The target was a BFN domain-containing protein from Planctomycetia: MAALTGSAARFIIMEERPSRTHKQTGKRTAEGGCGGPAIRAPGETTAVPVQMELTRIIINENNEQQIIFLKEVEGDRTFPIVIGIFEATSIDRRVKGLPVPRPLTHDLLANTIELLSGELQDIFISELRDHTYFAKLRIRHNGEIVEVDSRPSDAIAVAVTVDVPIYVAEDIIDEVGH

The starting design was a 75-residue minibinder: PGFFLALSEEEARFLRQFSRRMIDAYESGRLEEFASQNRIVDLEGEEVPDLTDPKEVAKVLLEEKEIFEEVIRQQ

Backbone model:
Amino acid sequence: MAALTGSAARFIIMEERPSRTHKQTGKRTAEGGCGGPAIRAPGETTAVPVQMELTRIIINENNEQQIIFLKEVEGDRTFPIVIGIFEATSIDRRVKGLPVPRPLTHDLLANTIELLSGELQDIFISELRDHTYFAKLRIRHNGEIVEVDSRPSDAIAVAVTVDVPIYVAEDIIDEVGH
Amino acid sequence: PGFFLALSEEEARFLRQFSRRMIDAYESGRLEEFASQNRIVDLEGEEVPDLTDPKEVAKVLLEEKEIFEEVIRQQ
Repeated sequence: MAALTGSAARFIIMEERPSRTHKQTGKRTAEGGCGGPAIRAPGETTAVPVQMELTRIIINENNEQQIIFLKEVEGDRTFPIVIGIFEATSIDRRVKGLPVPRPLTHDLLANTIELLSGELQDIFISELRDHTYFAKLRIRHNGEIVEVDSRPSDAIAVAVTVDVPIYVAEDIIDEVGH
Repeated sequence: PGFFLALSEEEARFLRQFSRRMIDAYESGRLEEFASQNRIVDLEGEEVPDLTDPKEVAKVLLEEKEIFEEVIRQQ
């Protein structure tokens, strides 16, 4: 892509100004301390989560890369994500309800979370840093939320496997939706 | 607008190339030929259809045409 070859900042995330409303003075300044009110760390990303749903998968089995589309549950914005053939296959078989003789990788991950007494709540895909998107699996364990770092493709695959919400930071969507 | 969520330069290149091929095929009257190389799992219904008919795949690709055009326009 010409834009990618001509610019190191191919995402230009800085163009879409992050909301300044939560960076300094939000009510999220108190969080999770022993003996005191919880305080969110200053500078924590404050992107508003937007619930998205997987609507389409375009598969060409001659390619290692495939395309999925996420669409806002409560809106009209849609954007594409590139995923690998293994993540696409996992999602495809899950949404079709096809039986598999052995658990696929994302089934294995879901089973492991459950057997270790975790409950996947959702996934959250958030901000780019130097062309890197982060996803978190948000898992309830012993009354606490544990966040596990993940590639967005794997997070989406496991969210579909377990049937939990997919959230995307609004500032990413705002940049895509221009 | 219409930024795409690609995790690497290789993924961004793939999406742009796919988008360009799709739009070129549409503009040259060959969208069904392009569509025949793909199948689509369309989740927007109570049943999950596995679309393999090139005519049906082409219709879904056209529903996403503006996104593909925006991917091409992105820098």

The site spanned the target's strands, where Ile58, Ile67, Phe69, Pro80 and Val82 offered a nonpolar surface beside Arg56. The binder's strand paired with the target backbone at Ile57 and Ile59, while its N-terminal loop lay against target Phe79, Ile81, Tyr133 and Pro152. All structures and binding outcomes here were computed, and none was tested by experiment.

## Variant 1

Glu11Pro/Val41Leu changed binder residues that touched target Val82 and Ile57, respectively. Affinity was expected to stay about the same. Leu41 kept its backbone hydrogen bond and also reached target Ile59 and Asp92, but the binder shifted and its N-terminal loop lost contacts, perhaps offsetting that gain. The starting sequence remained the working design.

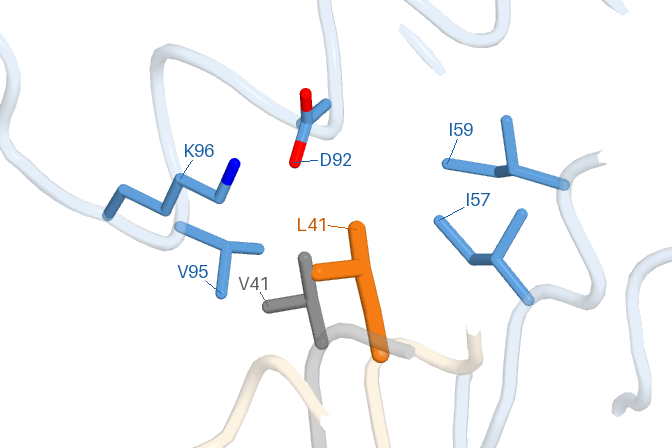
Val41Leu is shown with target Ile57, Ile59 and Asp92, with the old side chain gray, the new one orange and target residues blue. The close-ups each come from a single predicted structure, whose polar contacts are dashed; the discussion ignores those that don't recur across predictions.

## Variant 2

Gln37Tyr/Val60Tyr replaced a glutamine whose backbone bonded to target Asn60 and a valine resting against target Arg56. The pair was expected to reduce affinity greatly. The binder sat differently, with Tyr37 meeting target Glu61 and Asn62 and Tyr60 only grazing target Arg56. One or both rings may have been too bulky for the original arrangement.

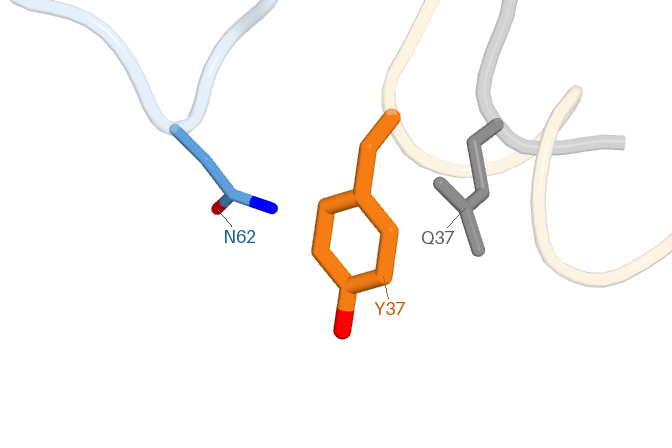
Gln37Tyr is shown near target Asn62, with the old binder overlaid on the new pose.

## Variant 3

Val71Ile/Gln74Arg altered the binder's third helix, where Val71 skimmed target Pro80 and Gln74 had no lasting partner. Little change in affinity was expected. Arg74 hydrogen-bonded to the backbone of target Glu175, but the binder moved and its N-terminal loop lost contacts with target Pro80 and Val176, possibly an even trade.

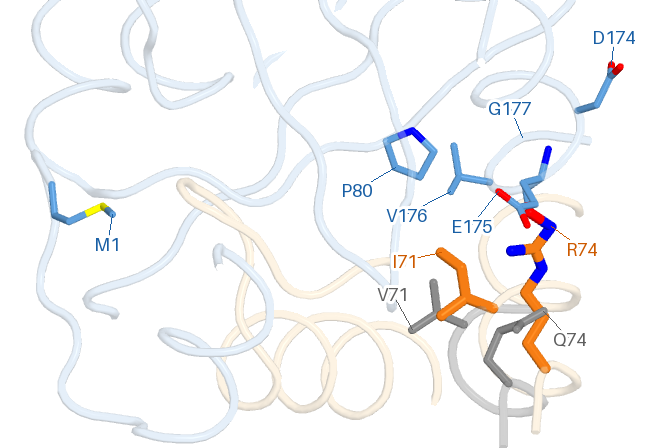
Val71Ile and Gln74Arg appear with target Pro80, Glu175 and Val176.

## Variant 4

In Gly2Phe/Phe18Tyr, the glycine had brushed the target's C-terminal end, and the phenylalanine had covered target Ile58 and Ile67. The variant was expected to neither help nor hurt. The binder shifted, Phe2 found no stable partner, and Tyr18 retained only target Ile67. The contacts did not explain why these losses were tolerated.

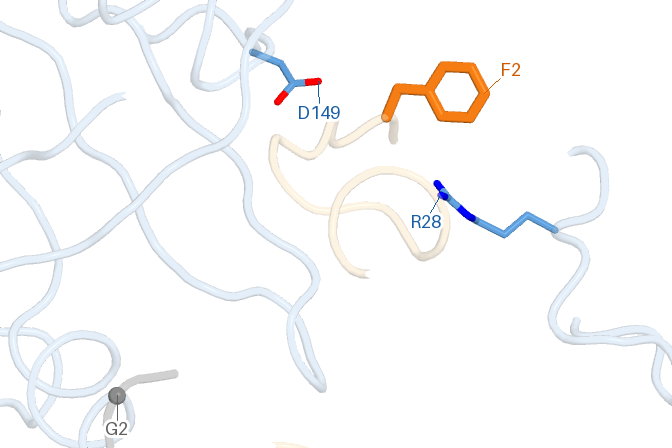
Gly2Phe is drawn with target Arg28 and Asp149, with the old binder overlaid on the new pose.

## Variant 5

Phe4Gly/Glu63Trp removed a ring lying on target Pro80 and a carboxylate paired with target Arg56. Expected affinity held about level. Both new residues made only glancing contact, while binder Ile40 gained contact with target Arg56. Binder Asp42 and Glu64 may have supplied enough charge around that arginine.

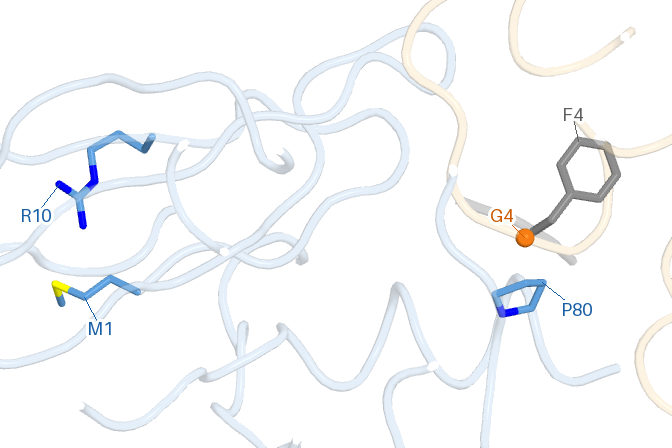
Phe4Gly is shown with target Met1, Arg10 and Pro80.

## Variant 6

Leu7Ile/Leu15Asp changed two leucines, the first against target Tyr133 and Pro152, the second against target Ile67, Pro80 and Val82. Together they were expected to hurt binding. Ile7 kept only target Pro152, Asp15 kept only target Val82, and binder Leu5 lost its backbone bond. Placing a charge on a nonpolar patch was a plausible cause, though neither mutation was tested alone.

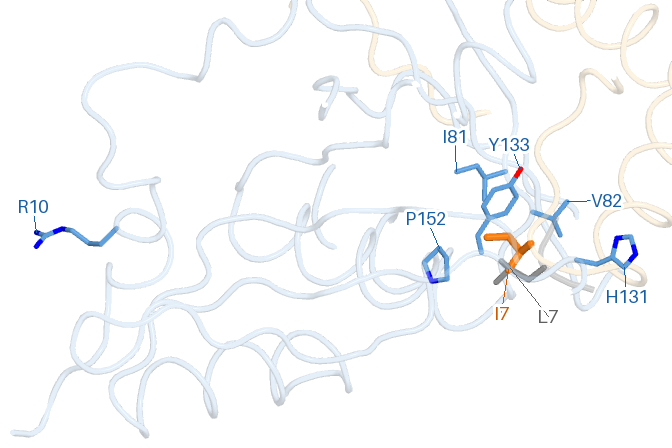
Leu7Ile appears with target Val82, Tyr133 and Pro152.

## Variant 7

Pro1His/Phe4Met replaced residues touching target His178 and Pro80, respectively. No appreciable effect on affinity was expected. Both contacts became faint, suggesting that these side chains contributed little.

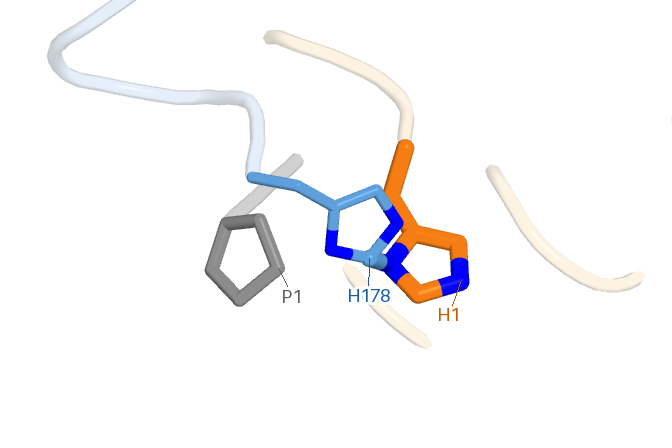
Pro1His is shown beside target His178, with the old binder overlaid on the new pose.

## Variant 8

Before Phe3Pro/Leu7Glu, the phenylalanine lay against target Tyr133, Glu175 and Val176, and the leucine against target Tyr133 and Pro152. This variant was expected to enhance affinity and became the working design.

Glu7 formed a salt bridge with target Arg151 and hydrogen bonds to the side chain and backbone of target Ser153. Pro3 made little contact, but binder Leu5 gained a backbone bond to target Val82. The carboxylate probably suited this polar corner, although proline's restraint of the loop may also have contributed.

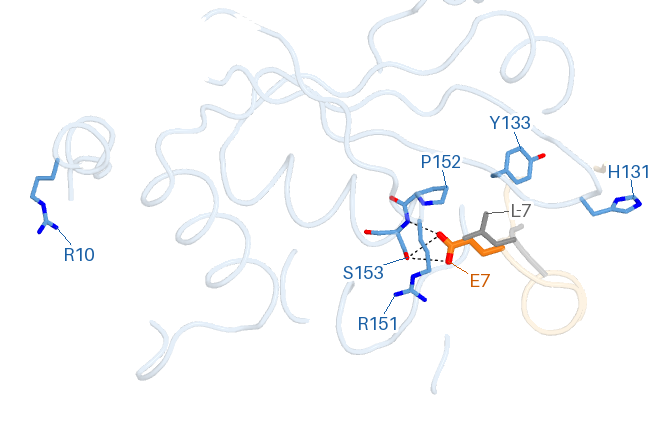
Leu7Glu is drawn with target Tyr133, Arg151, Pro152 and Ser153.

## Variant 9

Glu11Trp/Asp42Asn changed a glutamate touching target Gln65 and Val82 and an aspartate paired with target Arg56. It was expected to leave affinity much as it was. Trp11 extended to target Ile83 and Gly84. Asn42 lost the salt bridge, but binder Glu44 formed one with the same arginine, perhaps compensating.

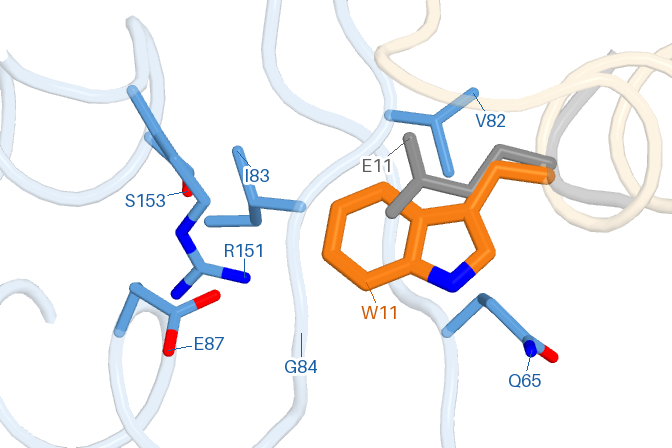
Glu11Trp appears with target Gln65, Val82, Ile83 and Gly84.

## Variant 10

Asn38Phe/Glu44Met altered loop residues that met target Ile58 and Thr55, respectively. The expected effect on binding was neutral. Phe38 added contact with target Asn60 and Met44 with target Arg56, but nonpolar bulk against these polar residues apparently offered little.

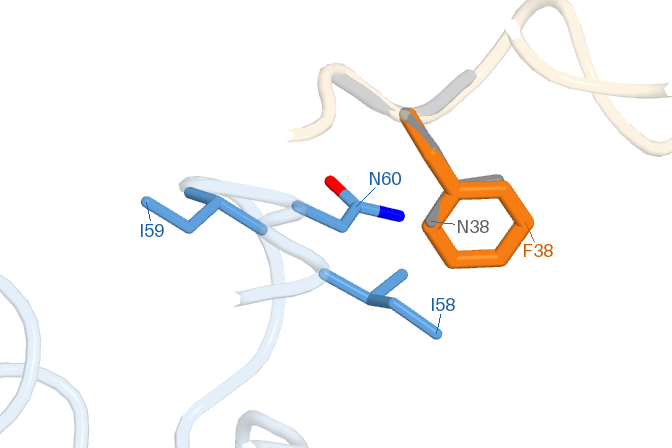
Asn38Phe is shown with target Ile58, Ile59 and Asn60.

## Variant 11

Asp50Asn/Leu61Arg replaced an aspartate salt-bridged to target Lys96 and a leucine that scarcely reached target Ile58. The combination was expected to hurt severely. Asn50 lost steady contact, the binder shifted, and its Glu7 lost the bridge to target Arg151. Arg61 brought positive charge near target Arg56 and may also have disturbed the binder's own packing, but this pair could not apportion the blame.

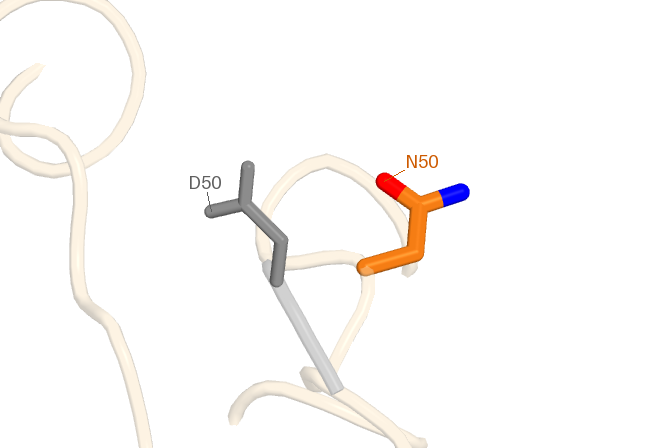
Asp50Asn is shown with the old binder overlaid on the new pose and no target residue near enough to draw.

## Variant 12

In Phe14Leu/Leu43Gln, the ring had spanned target Asn63, Gln65, Ile67 and Val82, while the leucine had rested on target Leu54, Thr55 and Val95. A large reduction in affinity was expected. In the shifted complex, Leu14 reached only target Gln65. Gln43 kept its backbone bond to target Thr55 but no longer packed against it. Poorer nonpolar coverage at either position could have been responsible.

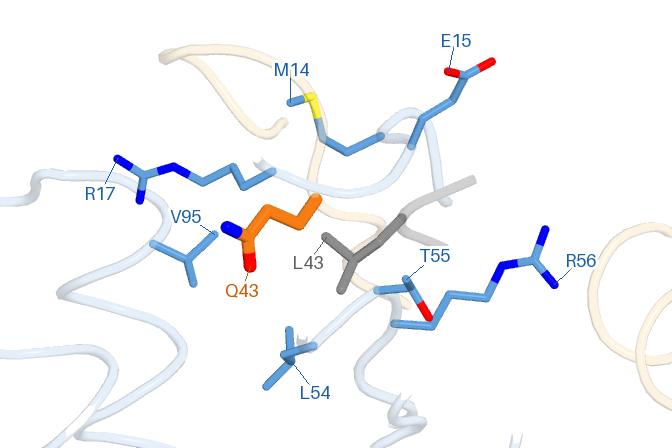
Leu43Gln is drawn with target Leu54, Thr55 and Val95.

## Variant 13

Pro3Tyr/Asn38Tyr replaced a proline loosely adjoining target Phe79, Pro80 and Val176 and an asparagine on target Ile58. Binding was expected to be essentially unchanged. Tyr3 settled on target Val176 and Tyr38 added target Asn60. As with Phe38, a larger ring seemed tolerated without benefit.

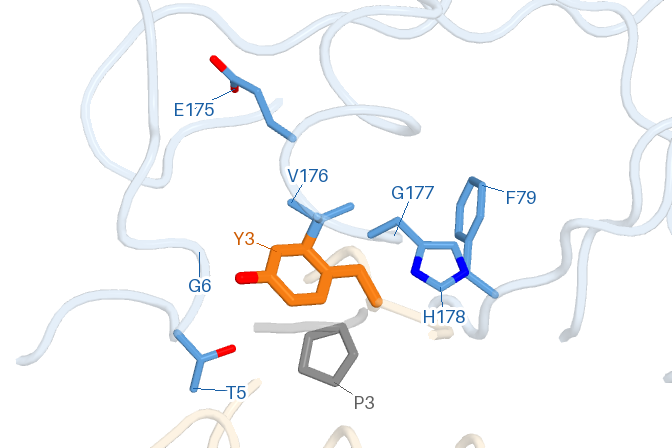
Pro3Tyr appears with target Phe79, Glu175 and Val176.

## Variant 14

Glu11Gln/Gln37Arg changed a residue against target Gln65 and Val82 and another whose backbone bonded to target Asn60. Neither a gain nor a loss of affinity was expected. Gln11 added a hydrogen bond to target Gln65, perhaps worth little in competition with water, and Arg37 preserved the backbone bond.

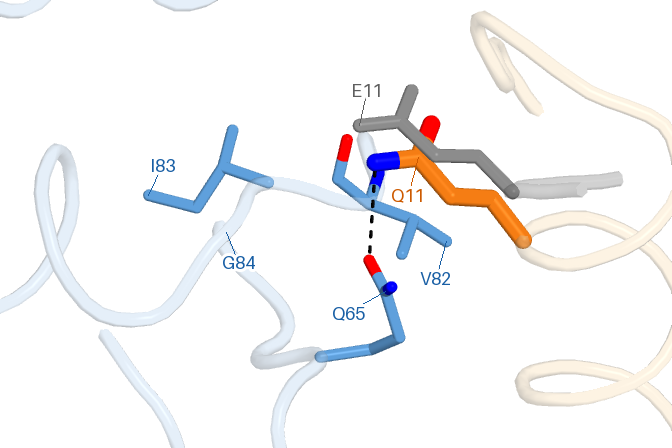
Glu11Gln is shown with target Gln65 and Val82.

## Variant 15

Glu7Tyr/Phe14Gln exchanged the carboxylate held by target Arg151 and Ser153 and the ring spanning target Asn63, Gln65, Ile67 and Val82. These mutations were expected to reduce affinity. The binder moved, leaving Tyr7 with only target Pro152 and Gln14 with only target Gln65. The lost polar network and the lost aromatic packing were both plausible causes.

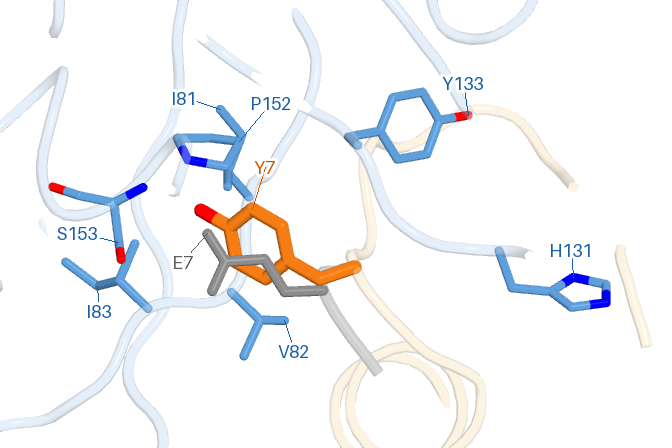
Glu7Tyr is drawn with target Tyr133, Pro152 and Ser153.

## Variant 16

Leu5Ile/Asp50Asn altered a leucine nestled among target Phe79, Ile81, Tyr133 and Pro152 and the aspartate paired with target Lys96. The pair was expected to help, and both mutations entered the working design.

Ile5 kept the same neighbors and the backbone bonds to target Pro80 and Val82. Its beta-branched side chain may have favored the extended backbone that such bonds require. Asn50 touched target Lys96 without a salt bridge, while binder Glu44 gained one to target Arg56. Neither mutation could be credited alone, but the result pointed to Leu61Arg as the likelier problem in variant 11.

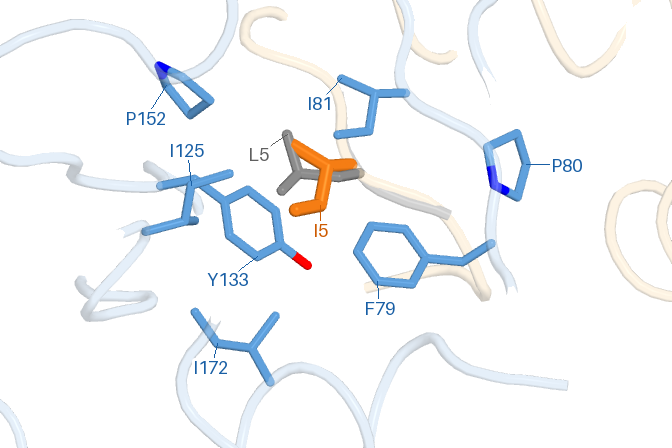
Leu5Ile appears among target Phe79, Ile81, Tyr133 and Pro152.

## Variant 17

Phe14Leu/Glu63Ala replaced the ring over target Asn63, Gln65, Ile67 and Val82 and a glutamate bridging to target Arg56. Affinity was expected to fall. Leu14 again retained only target Gln65, and Ala63 hardly reached the arginine. Because the Glu63 bridge had been dispensable in variant 5, loss of the ring was the more likely cause.

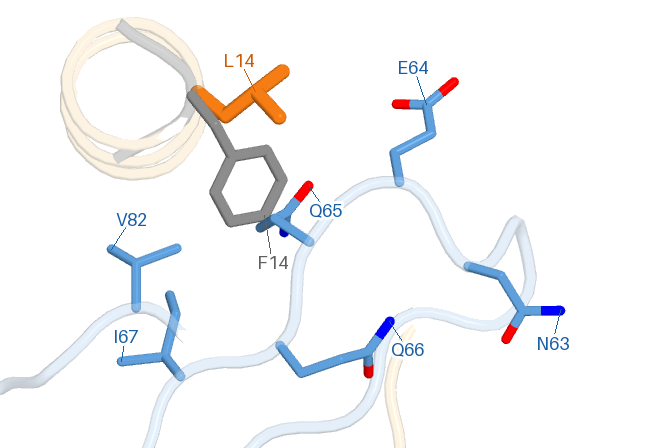
Phe14Leu is shown with target Asn63, Gln65, Ile67 and Val82.

## Variant 18

In Ile40Tyr/Glu64Ser, the isoleucine had lain on target Ile58, and the glutamate had bridged to target Arg56 while touching target Phe69. The variant was expected to hurt binding markedly. Both new residues hydrogen-bonded to target Arg56, but its salt bridges to binder positions 42 and 64 disappeared. Neutral hydroxyls probably replaced those charges poorly, and the tyrosine may have crowded the arginine.

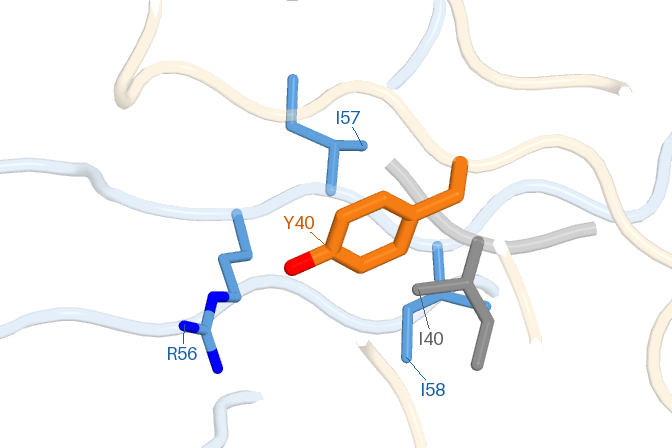
Ile40Tyr is drawn with target Arg56, Ile57 and Ile58.

## The final design

The best design by prediction was variant 16, which carried Phe3Pro/Leu5Ile/Leu7Glu/Asp50Asn and was expected to bind better than the start, through a confidently modelled interface: PGPFIAESEEEARFLRQFSRRMIDAYESGRLEEFASQNRIVDLEGEEVPNLTDPKEVAKVLLEEKEIFEEVIRQQ

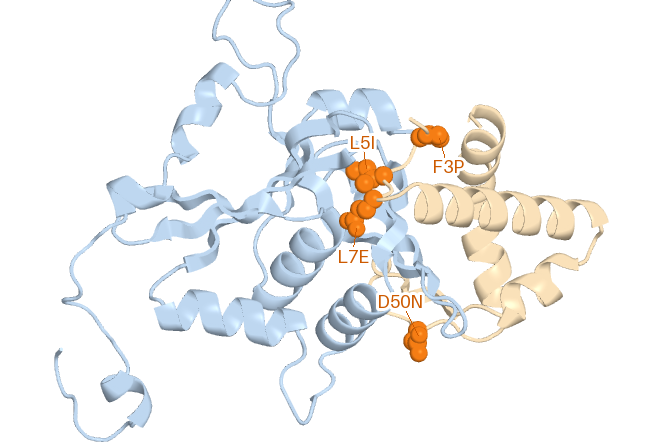
The final complex is shown with the target pale blue, the binder pale orange and the side chains changed from the start as orange spheres.

The predictions favored a binder with backbone hydrogen bonds in two regions: from positions 39, 41 and 43 to target Ile59, Ile57 and Thr55, and from position 5 to target Pro80 and Val82. Nonpolar side chains covered the nearby surface, with isoleucine at 5, phenylalanine at 14 and aliphatic residues at 15, 40 and 43. Glutamate was favored at 7, facing target Arg151 and Ser153, as was an acidic group of residues, including Glu64, around target Arg56. Since mutations came in pairs, these individual preferences remained inferences.

The predictions disfavored variants that removed the ring at 14, made 15 or 43 polar, put arginine at 61, combined Tyr40 with Ser64, or placed tyrosines at both 37 and 60. Binder positions 1, 4, 11 and 38 tolerated varied side chains, and extra contact at 11 or 38 brought no expected gain in affinity.